# Fitting an antibody Fv to a DUF4440 domain-containing protein

This site on a bacterial DUF4440 domain-containing protein posed a mixed chemical problem. Its helices and loops put acidic and basic side chains beside small hydrophobic patches, so a binder had to cover the greasy parts without burying unpaired charges.

Target sequence: MNSDHDILTALNRDYINSVQTCDVKRFDEILAPDFYCSNPDRSLVDRAGFLKQTARPIAIRNLKAEDVLIRIIGDAAIIHARTSYVMPDGSAGGGRYTDVWAKIGGQWLAVSAHVTR

Starting Fv: VH: EVQLQESGPSLVKPSQTLSLTCSVTGDDIDVFINSWIRKFPGNKLEYMGYILNRDKTYYHPSLKSRISITRDTSKNQYYLQLNSVTTEDTATYYCASHIDLVWGAGTTVTVSS VL: DIVLTQSPATLSVTPGDSVSLSCRASQSVSYRLHWYQQKSHESPRLLIKYASILQSGIPSRFSGSGSGTDFTLSINSVETEDFGMYFCQQYNLDPSTFGGGTKLEIK

Predicted starting complex, target first:
Amino acid sequence: MNSDHDILTALNRDYINSVQTCDVKRFDEILAPDFYCSNPDRSLVDRAGFLKQTARPIAIRNLKAEDVLIRIIGDAAIIHARTSYVMPDGSAGGGRYTDVWAKIGGQWLAVSAHVTR
Amino acid sequence: EVQLQESGPSLVKPSQTLSLTCSVTGDDIDVFINSWIRKFPGNKLEYMGYILNRDKTYYHPSLKSRISITRDTSKNQYYLQLNSVTTEDTATYYCASHIDLVWGAGTTVTVSS
Amino acid sequence: DIVLTQSPATLSVTPGDSVSLSCRASQSVSYRLHWYQQKSHESPRLLIKYASILQSGIPSRFSGSGSGTDFTLSINSVETEDFGMYFCQQYNLDPSTFGGGTKLEIK
Repeated sequence: MNSDHDILTALNRDYINSVQTCDVKRFDEILAPDFYCSNPDRSLVDRAGFLKQTARPIAIRNLKAEDVLIRIIGDAAIIHARTSYVMPDGSAGGGRYTDVWAKIGGQWLAVSAHVTR
Repeated sequence: EVQLQESGPSLVKPSQTLSLTCSVTGDDIDVFINSWIRKFPGNKLEYMGYILNRDKTYYHPSLKSRISITRDTSKNQYYLQLNSVTTEDTATYYCASHIDLVWGAGTTVTVSS
Repeated sequence: DIVLTQSPATLSVTPGDSVSLSCRASQSVSYRLHWYQQKSHESPRLLIKYASILQSGIPSRFSGSGSGTDFTLSINSVETEDFGMYFCQQYNLDPSTFGGGTKLEIK
């Protein structure tokens, strides 16, 4: 039996892998219906917009989440992490995200993401 | 606004291949989960399969041996091929977007000798 | 495959009546249940997405509720343009599946 922390750890890994691999199907499974993402360019996209954004080819390589902190507050969870990756020109890149998850009907779903770079 | 339109033959003979085209306007098909659905006489609906970005596909197990879904992003079209059709494949065929939950107008295909 | 059972199969009503249509799943589909209306010779029209979210442009007399295995589409004060077929679809597990439909007809 997996704890909520173990489940959220696996979901965070799926999230990051799905960004790197443009895995629209996996995001369609783990995003809540009312999901929003705050992008580094200050745009706010809804679930459909995020799925379409993710579907487009990604130029960065070796995307990783580091220093992952998962905070569980009742049926809500907040995941903080640093990202690192390799830019197309070979230089190092990175950022930070804060994602909010909610347990809805016994299933953890992403309800918000905020990405800075 | 995303719009989908099916095109292809309305009559196909048994044992032949049914080939349909879905033409998409209003957005790039590369950002969709692009699916085919059919409605049989008697109003039963069957989800046939989909094609994802990067051309990964899923097919309903009952159709897996004879179905193919492909796409051409330069024409903003995706396609259905159904091999070795029988009269039981007579149906109205729809293309649909999984993400936007939008359906095309449908095209009726009759399989008859 | 997840079986969606819709009931009743036919519902005969007078305009102005309020009705509820049922869709029951053979296993949990979480919130990933959509409701469509289809009139003769037309493509399906999305009414409710993700169990309870009213699609833009759909009259507010339509509403959806439920999660998991039991779902309801409600029409408050049926109008003459509402007669036709209604079906549910789940997108939680592959293959996506549809209910058998409920025919809403004039009494």

Every structure and binding outcome here was computed, and none was measured. Numbering runs sequentially along each chain, and binder residues are labelled heavy or light.

## 1. Heavy Asn53→Gly and Arg54→His

Heavy Asn53 hydrogen-bonded to the target backbone at Cys22 and Ala55, as heavy Arg54 did at Thr21. My read of the prediction for this pair: probably a large loss in affinity against the starting design.

The mutant could not be placed reliably on the target. Losing backbone anchors was a plausible cause, though the two edits could not be separated.

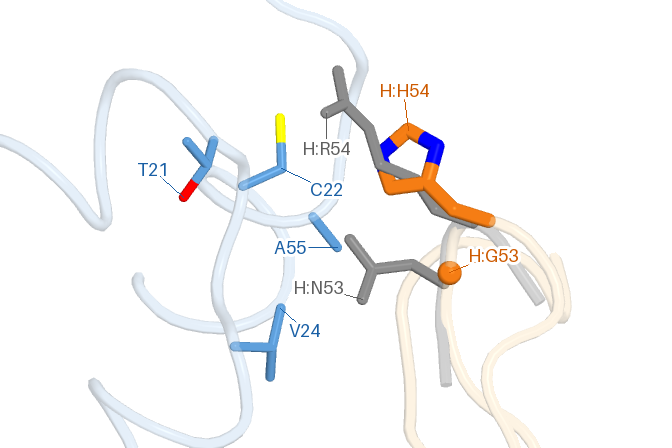
Heavy Asn53→Gly and Arg54→His, with old side chains gray, new ones orange, and target Thr21, Cys22, Val24 and Ala55 blue. These views use one predicted model apiece and draw its polar contacts as dashes; only those that persist from model to model count as bonds in the text.

## 2. Heavy Arg54→Lys

This edit changed only the partner of target Thr21. Once lysine was introduced, the modelled Fv bound about as tightly as the starting design, which stayed in place.

Lysine kept the backbone hydrogen bond and leaned on target Cys22, suggesting that either long, basic donor could serve.

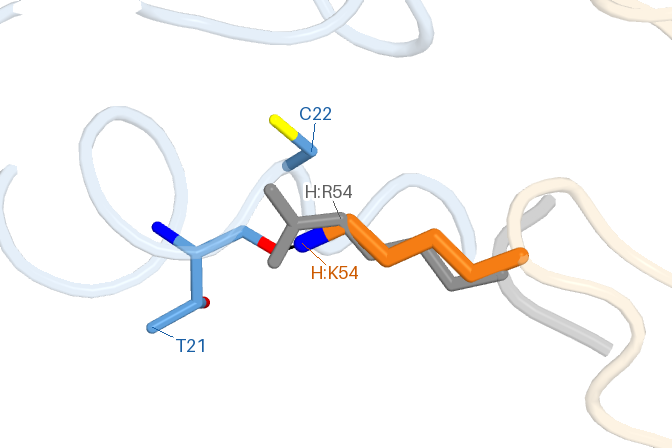
Heavy Arg54→Lys beside target Thr21 and Cys22.

## 3. Heavy Ile29→Ala

Heavy Ile29 had no consistent contact with the target. Binding was computed for alanine, which helped, making this the best design so far.

Alanine made no contact either, but its neighbours changed partners. Heavy Asp28 gained a salt bridge to target Lys52, and heavy Asp30 one to target Arg56. Heavy Asp27 lost its bridge to target Lys52, while heavy Tyr50 and light Ser30 loosened from target Lys25 and Gln107, respectively. The smaller residue may have let CDR-H1 present its acids more favorably.

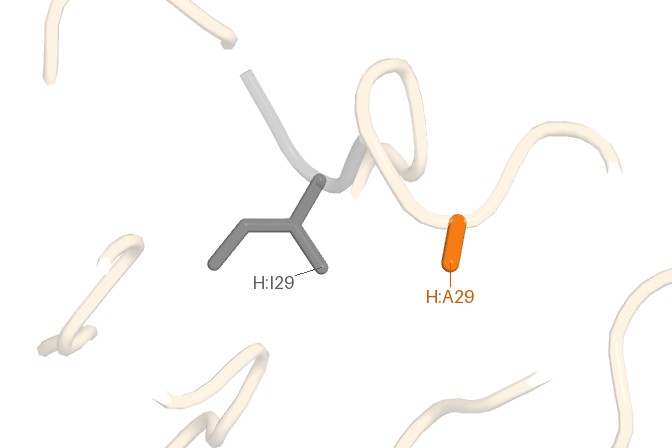
Heavy Ile29→Ala, with the old binder overlaid on the new pose and no target residue near enough to draw.

## 4. Heavy Asp30→Leu

Heavy Asp30 formed the new bridge to target Arg56. The leucine mutant was predicted to be strongly affinity-reducing and was dropped.

Leucine found no steady partner. Heavy Val31 lost target Arg56 and light Ile53 lost target Asp34, although heavy His98 gained a hydrogen bond to target Asp28. The charge pair probably helped hold CDR-H1 down.

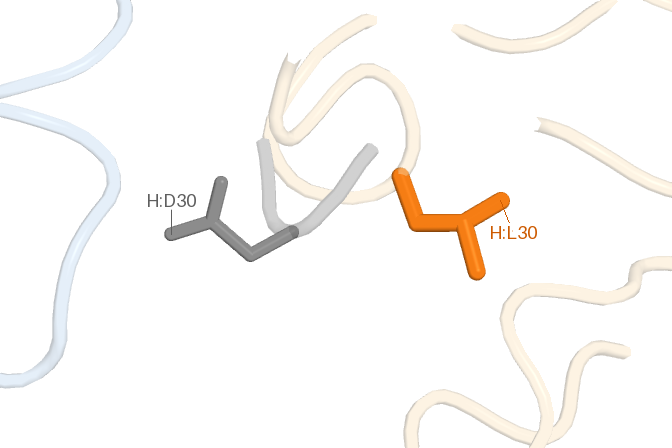
Heavy Asp30→Leu, with the old binder overlaid on the new pose and no target residue within drawing range.

## 5. Heavy Val31→Met

Heavy Val31 nestled against target Lys52, Ala55 and Arg56. With methionine there, recognition was expected to deteriorate sharply, so valine stayed.

Methionine reached target Lys52 and Arg56 but missed Ala55, and heavy Asp28 lost contacts with both basic residues. A longer side chain apparently fitted this spot poorly.

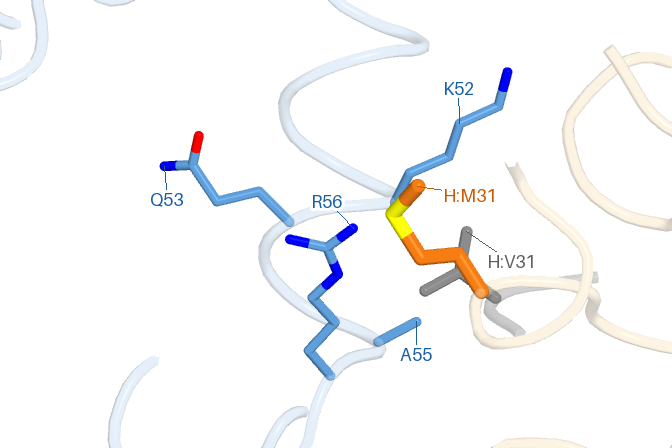
Heavy Val31→Met among target Lys52, Gln53, Ala55 and Arg56.

## 6. Heavy Val31→Trp and light Tyr50→Val

The same valine was changed together with light Tyr50, which lay against target Pro33 and Arg47 and hydrogen-bonded to the latter. I read this prediction as a probable large loss in affinity, and neither edit was kept.

No trustworthy bound arrangement emerged. Crowding by tryptophan, loss of the tyrosine's contacts, or both could have been responsible.

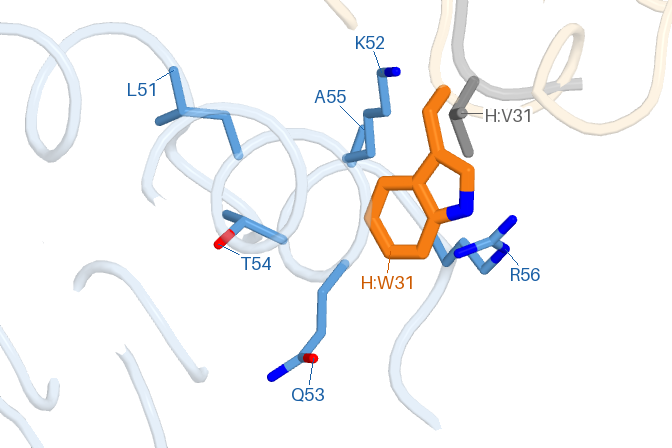
Heavy Val31→Trp, overlaid on the earlier pose, with target Leu51 through Arg56.

## 7. Light Tyr91→Lys

Light Tyr91, in CDR-L3, had no regular target partner. Once lysine went in, the Fv became a tighter binder in the prediction, and the best design so far.

Lysine also lacked a partner, and light Asp94 lost its salt bridge to target Lys25. The contacts did not explain the gain.

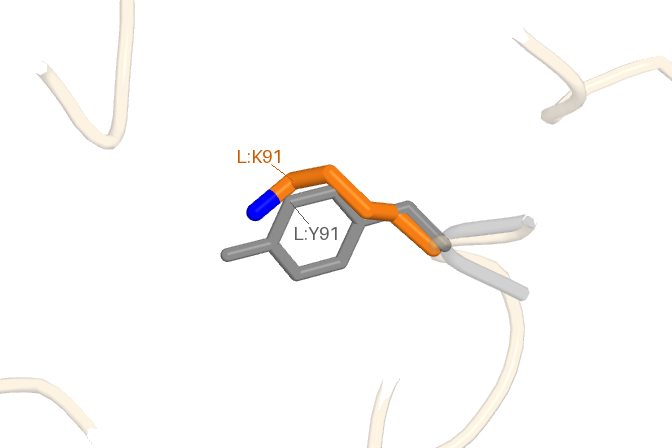
Light Tyr91→Lys, with no target residue close enough to show.

## 8. Light Asp94→Tyr

Light Asp94 now only grazed target Lys25. Binding was modelled for tyrosine, which hurt, so aspartate remained.

Tyrosine made no lasting contact, although heavy Tyr58 settled against target Lys25. Even a loosely placed acid may have offered that lysine useful attraction.

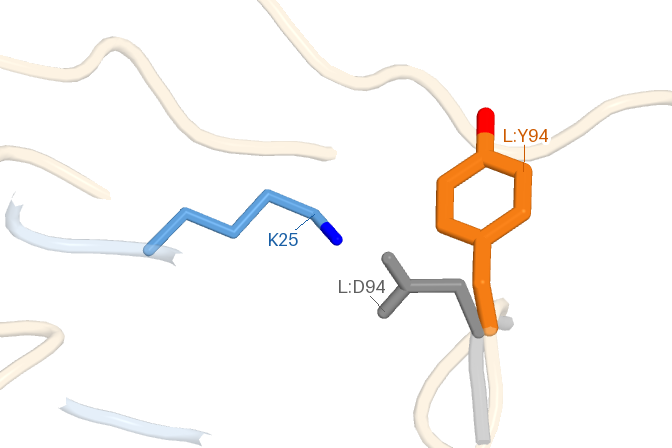
Light Asp94→Tyr near target Lys25.

## 9. Light Ser52→Thr

Light Ser52, in CDR-L2, did not steadily engage the target. The prediction classed this mutant as roughly affinity-neutral, and it was not carried forward.

Threonine was equally uninvolved, so its extra methyl group presumably mattered little.

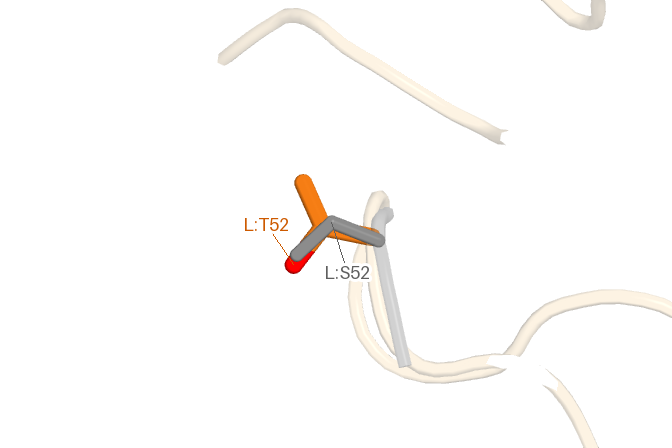
Light Ser52→Thr, with no target residue near enough to appear.

## 10. Heavy Tyr50→Asp

Heavy Tyr50, in CDR-H2, just brushed target Lys25. With aspartate there, recognition was expected to continue essentially unaltered, and the best design so far stood.

Aspartate did not pair with the lysine. Elsewhere, heavy Tyr58 and light Asp94 engaged target Lys25, and heavy His98 hydrogen-bonded to target Asp28, without evident net benefit.

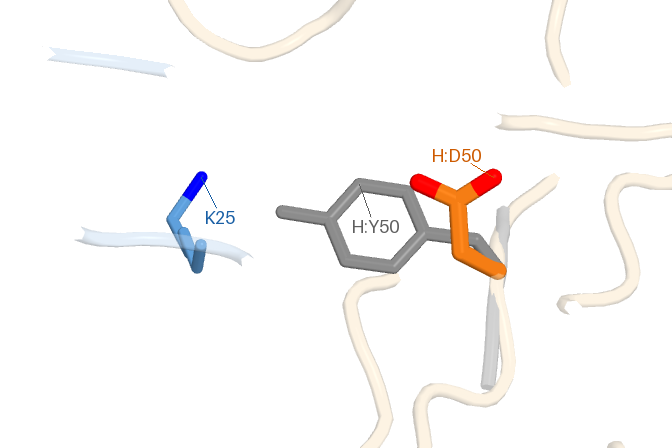
Heavy Tyr50→Asp near target Lys25.

## 11. Heavy Tyr50→Ile and light Tyr31→Phe

Heavy Tyr50 still skimmed target Lys25, while light Tyr31 in CDR-L1 covered target Pro33 and Leu109. My read on the computed result: probably a gain in affinity. Both edits entered the best design so far.

Phenylalanine kept both hydrophobic contacts, and isoleucine made no steady one. The gains elsewhere matched those of mutant 10, so they hardly explained the improvement alone. A less polar ring might have suited the patch, but neither edit was tested by itself.

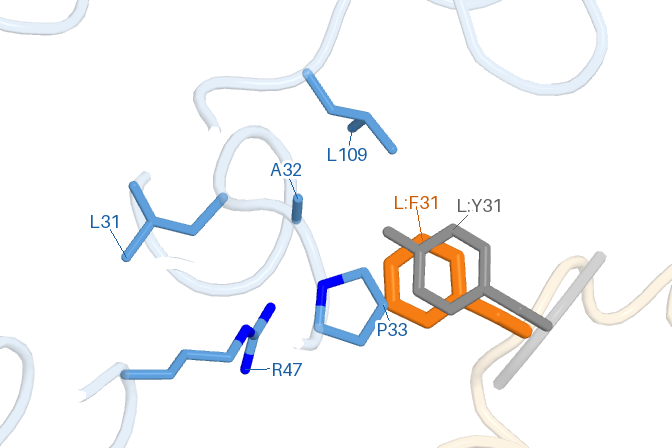
Light Tyr31→Phe with target Leu31, Ala32, Pro33, Arg47 and Leu109.

## 12. Heavy Asn53→Leu

Heavy Asn53 linked the target backbone at Cys22 and Ala55. Once leucine was introduced, the Fv became a far weaker predicted binder, and the edit was discarded.

Leucine touched both residues but made neither hydrogen bond. Since the side chains are similar in size, the amide was probably what mattered.

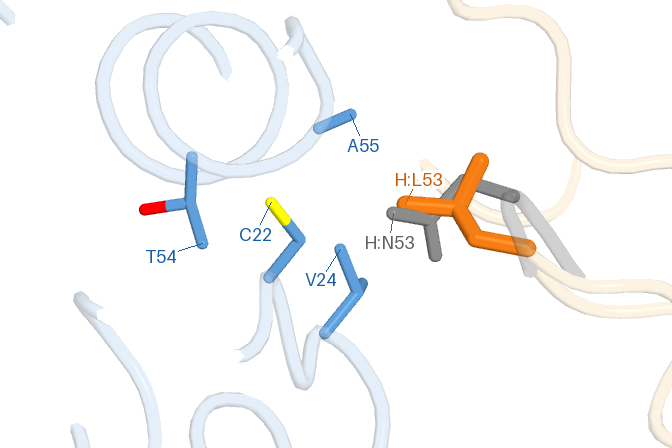
Heavy Asn53→Leu among target Cys22, Val24, Thr54 and Ala55.

## 13. Heavy Ile99→Thr

Heavy Ile99, in CDR-H3, rested on a target helix at Ala48, Leu51 and Lys52. Binding was computed for threonine, which hurt badly, so isoleucine stayed.

Only the contact with target Leu51 survived. The smaller, more polar residue likely covered too little of this nonpolar surface.

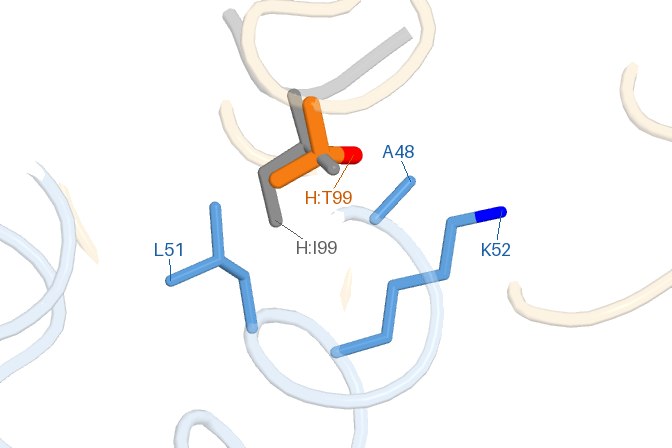
Heavy Ile99→Thr against target Ala48, Leu51 and Lys52.

## 14. Heavy Asn53→Tyr and Arg54→Asn

Both residues held their backbone hydrogen bonds, and heavy Arg54 by now also formed a salt bridge with target Asp23. This mutant was modelled as strongly affinity-reducing and was set aside.

Tyrosine touched target Pro57 instead, and the new asparagine had no stable partner. Losing the polar network was the likely cause, with each edit's share unknown.

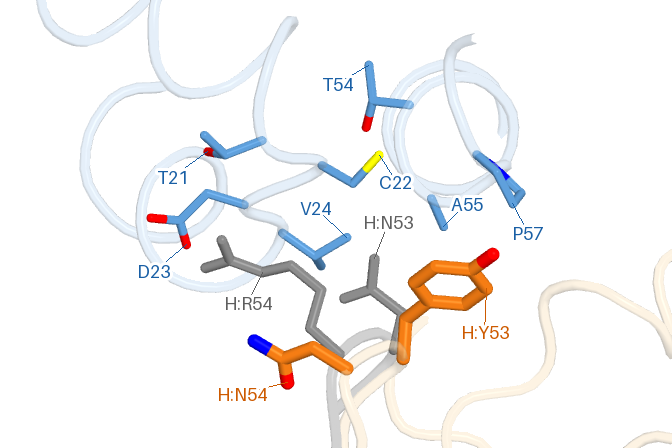
Heavy Asn53→Tyr and Arg54→Asn with nearby target residues including Thr21, Cys22, Asp23, Ala55 and Pro57.

## 15. Heavy Leu52→Ala

Heavy Leu52 lay against target Lys25. With alanine in its place, recognition was predicted to deteriorate, so leucine was retained.

Alanine lost the contact, probably because it was too short to reach the lysine's hydrocarbon stem.

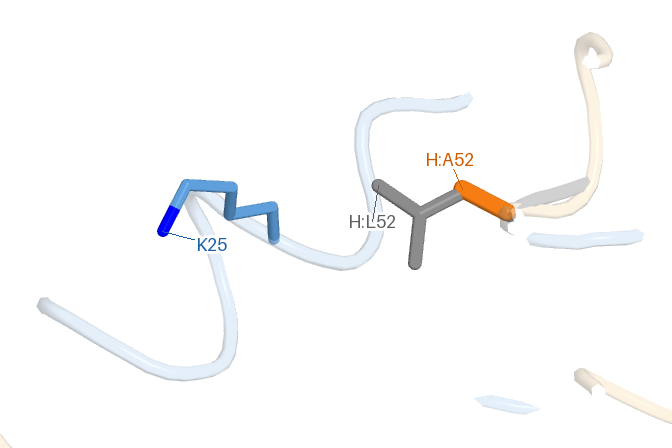
Heavy Leu52→Ala beside target Lys25.

## 16. Heavy Ile33→Trp and light Phe31→Met

Heavy Ile33 touched target Val24, and light Phe31 covered target Pro33 and Leu109. My reading of the model: probably a large loss in affinity. Neither edit was kept.

Tryptophan added target Leu51, while methionine traded target Leu109 for Ile104. Excess bulk or the missing flat ring could have outweighed the new contacts.

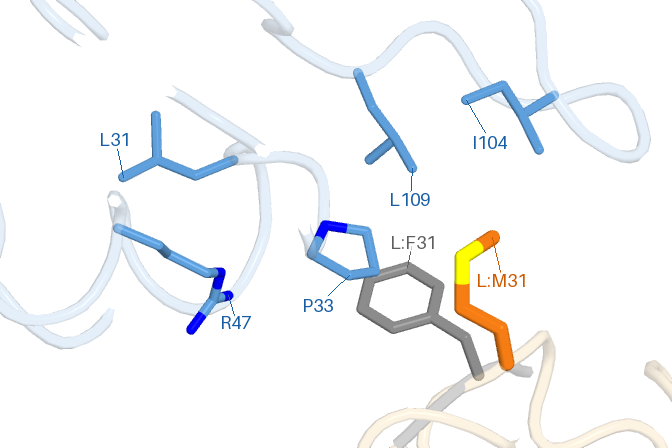
Light Phe31→Met with target Leu31, Pro33, Arg47, Ile104 and Leu109.

## What this target wants

The overall best carried heavy Ile29→Ala and Tyr50→Ile with light Tyr31→Phe and Tyr91→Lys. It was predicted to bind far better than the start, through a confidently modelled interface.

Final Fv: VH: EVQLQESGPSLVKPSQTLSLTCSVTGDDADVFINSWIRKFPGNKLEYMGIILNRDKTYYHPSLKSRISITRDTSKNQYYLQLNSVTTEDTATYYCASHIDLVWGAGTTVTVSS VL: DIVLTQSPATLSVTPGDSVSLSCRASQSVSFRLHWYQQKSHESPRLLIKYASILQSGIPSRFSGSGSGTDFTLSINSVETEDFGMYFCQQKNLDPSTFGGGTKLEIK

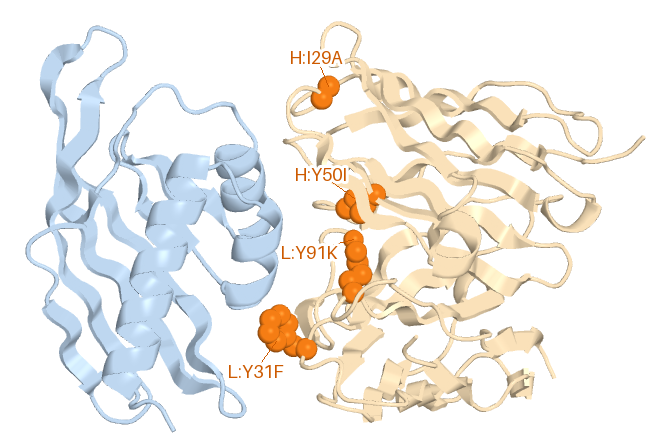
The final complex, with the target pale blue, the binder pale orange and the changed side chains as orange spheres.

The predictions favored an amide at heavy 53 and a long basic donor at heavy 54 to engage the target backbone. They also favored acids facing the target's basic residues: heavy Asp28 and Asp30 near target Lys52 and Arg56, and light Asp94 near target Lys25.

The preferred packing came from branched aliphatics at heavy Val31, Leu52 and Ile99. Heavy Ile33 and the rings at light 31 and 50 looked worth keeping, though they were changed only in pairs. Positions without direct contacts, heavy 29 and light 91, also offered predicted gains. The changes to avoid were removing the backbone hydrogen bonds, replacing those acids with uncharged bulk, enlarging heavy 31, and shrinking heavy 52 or 99.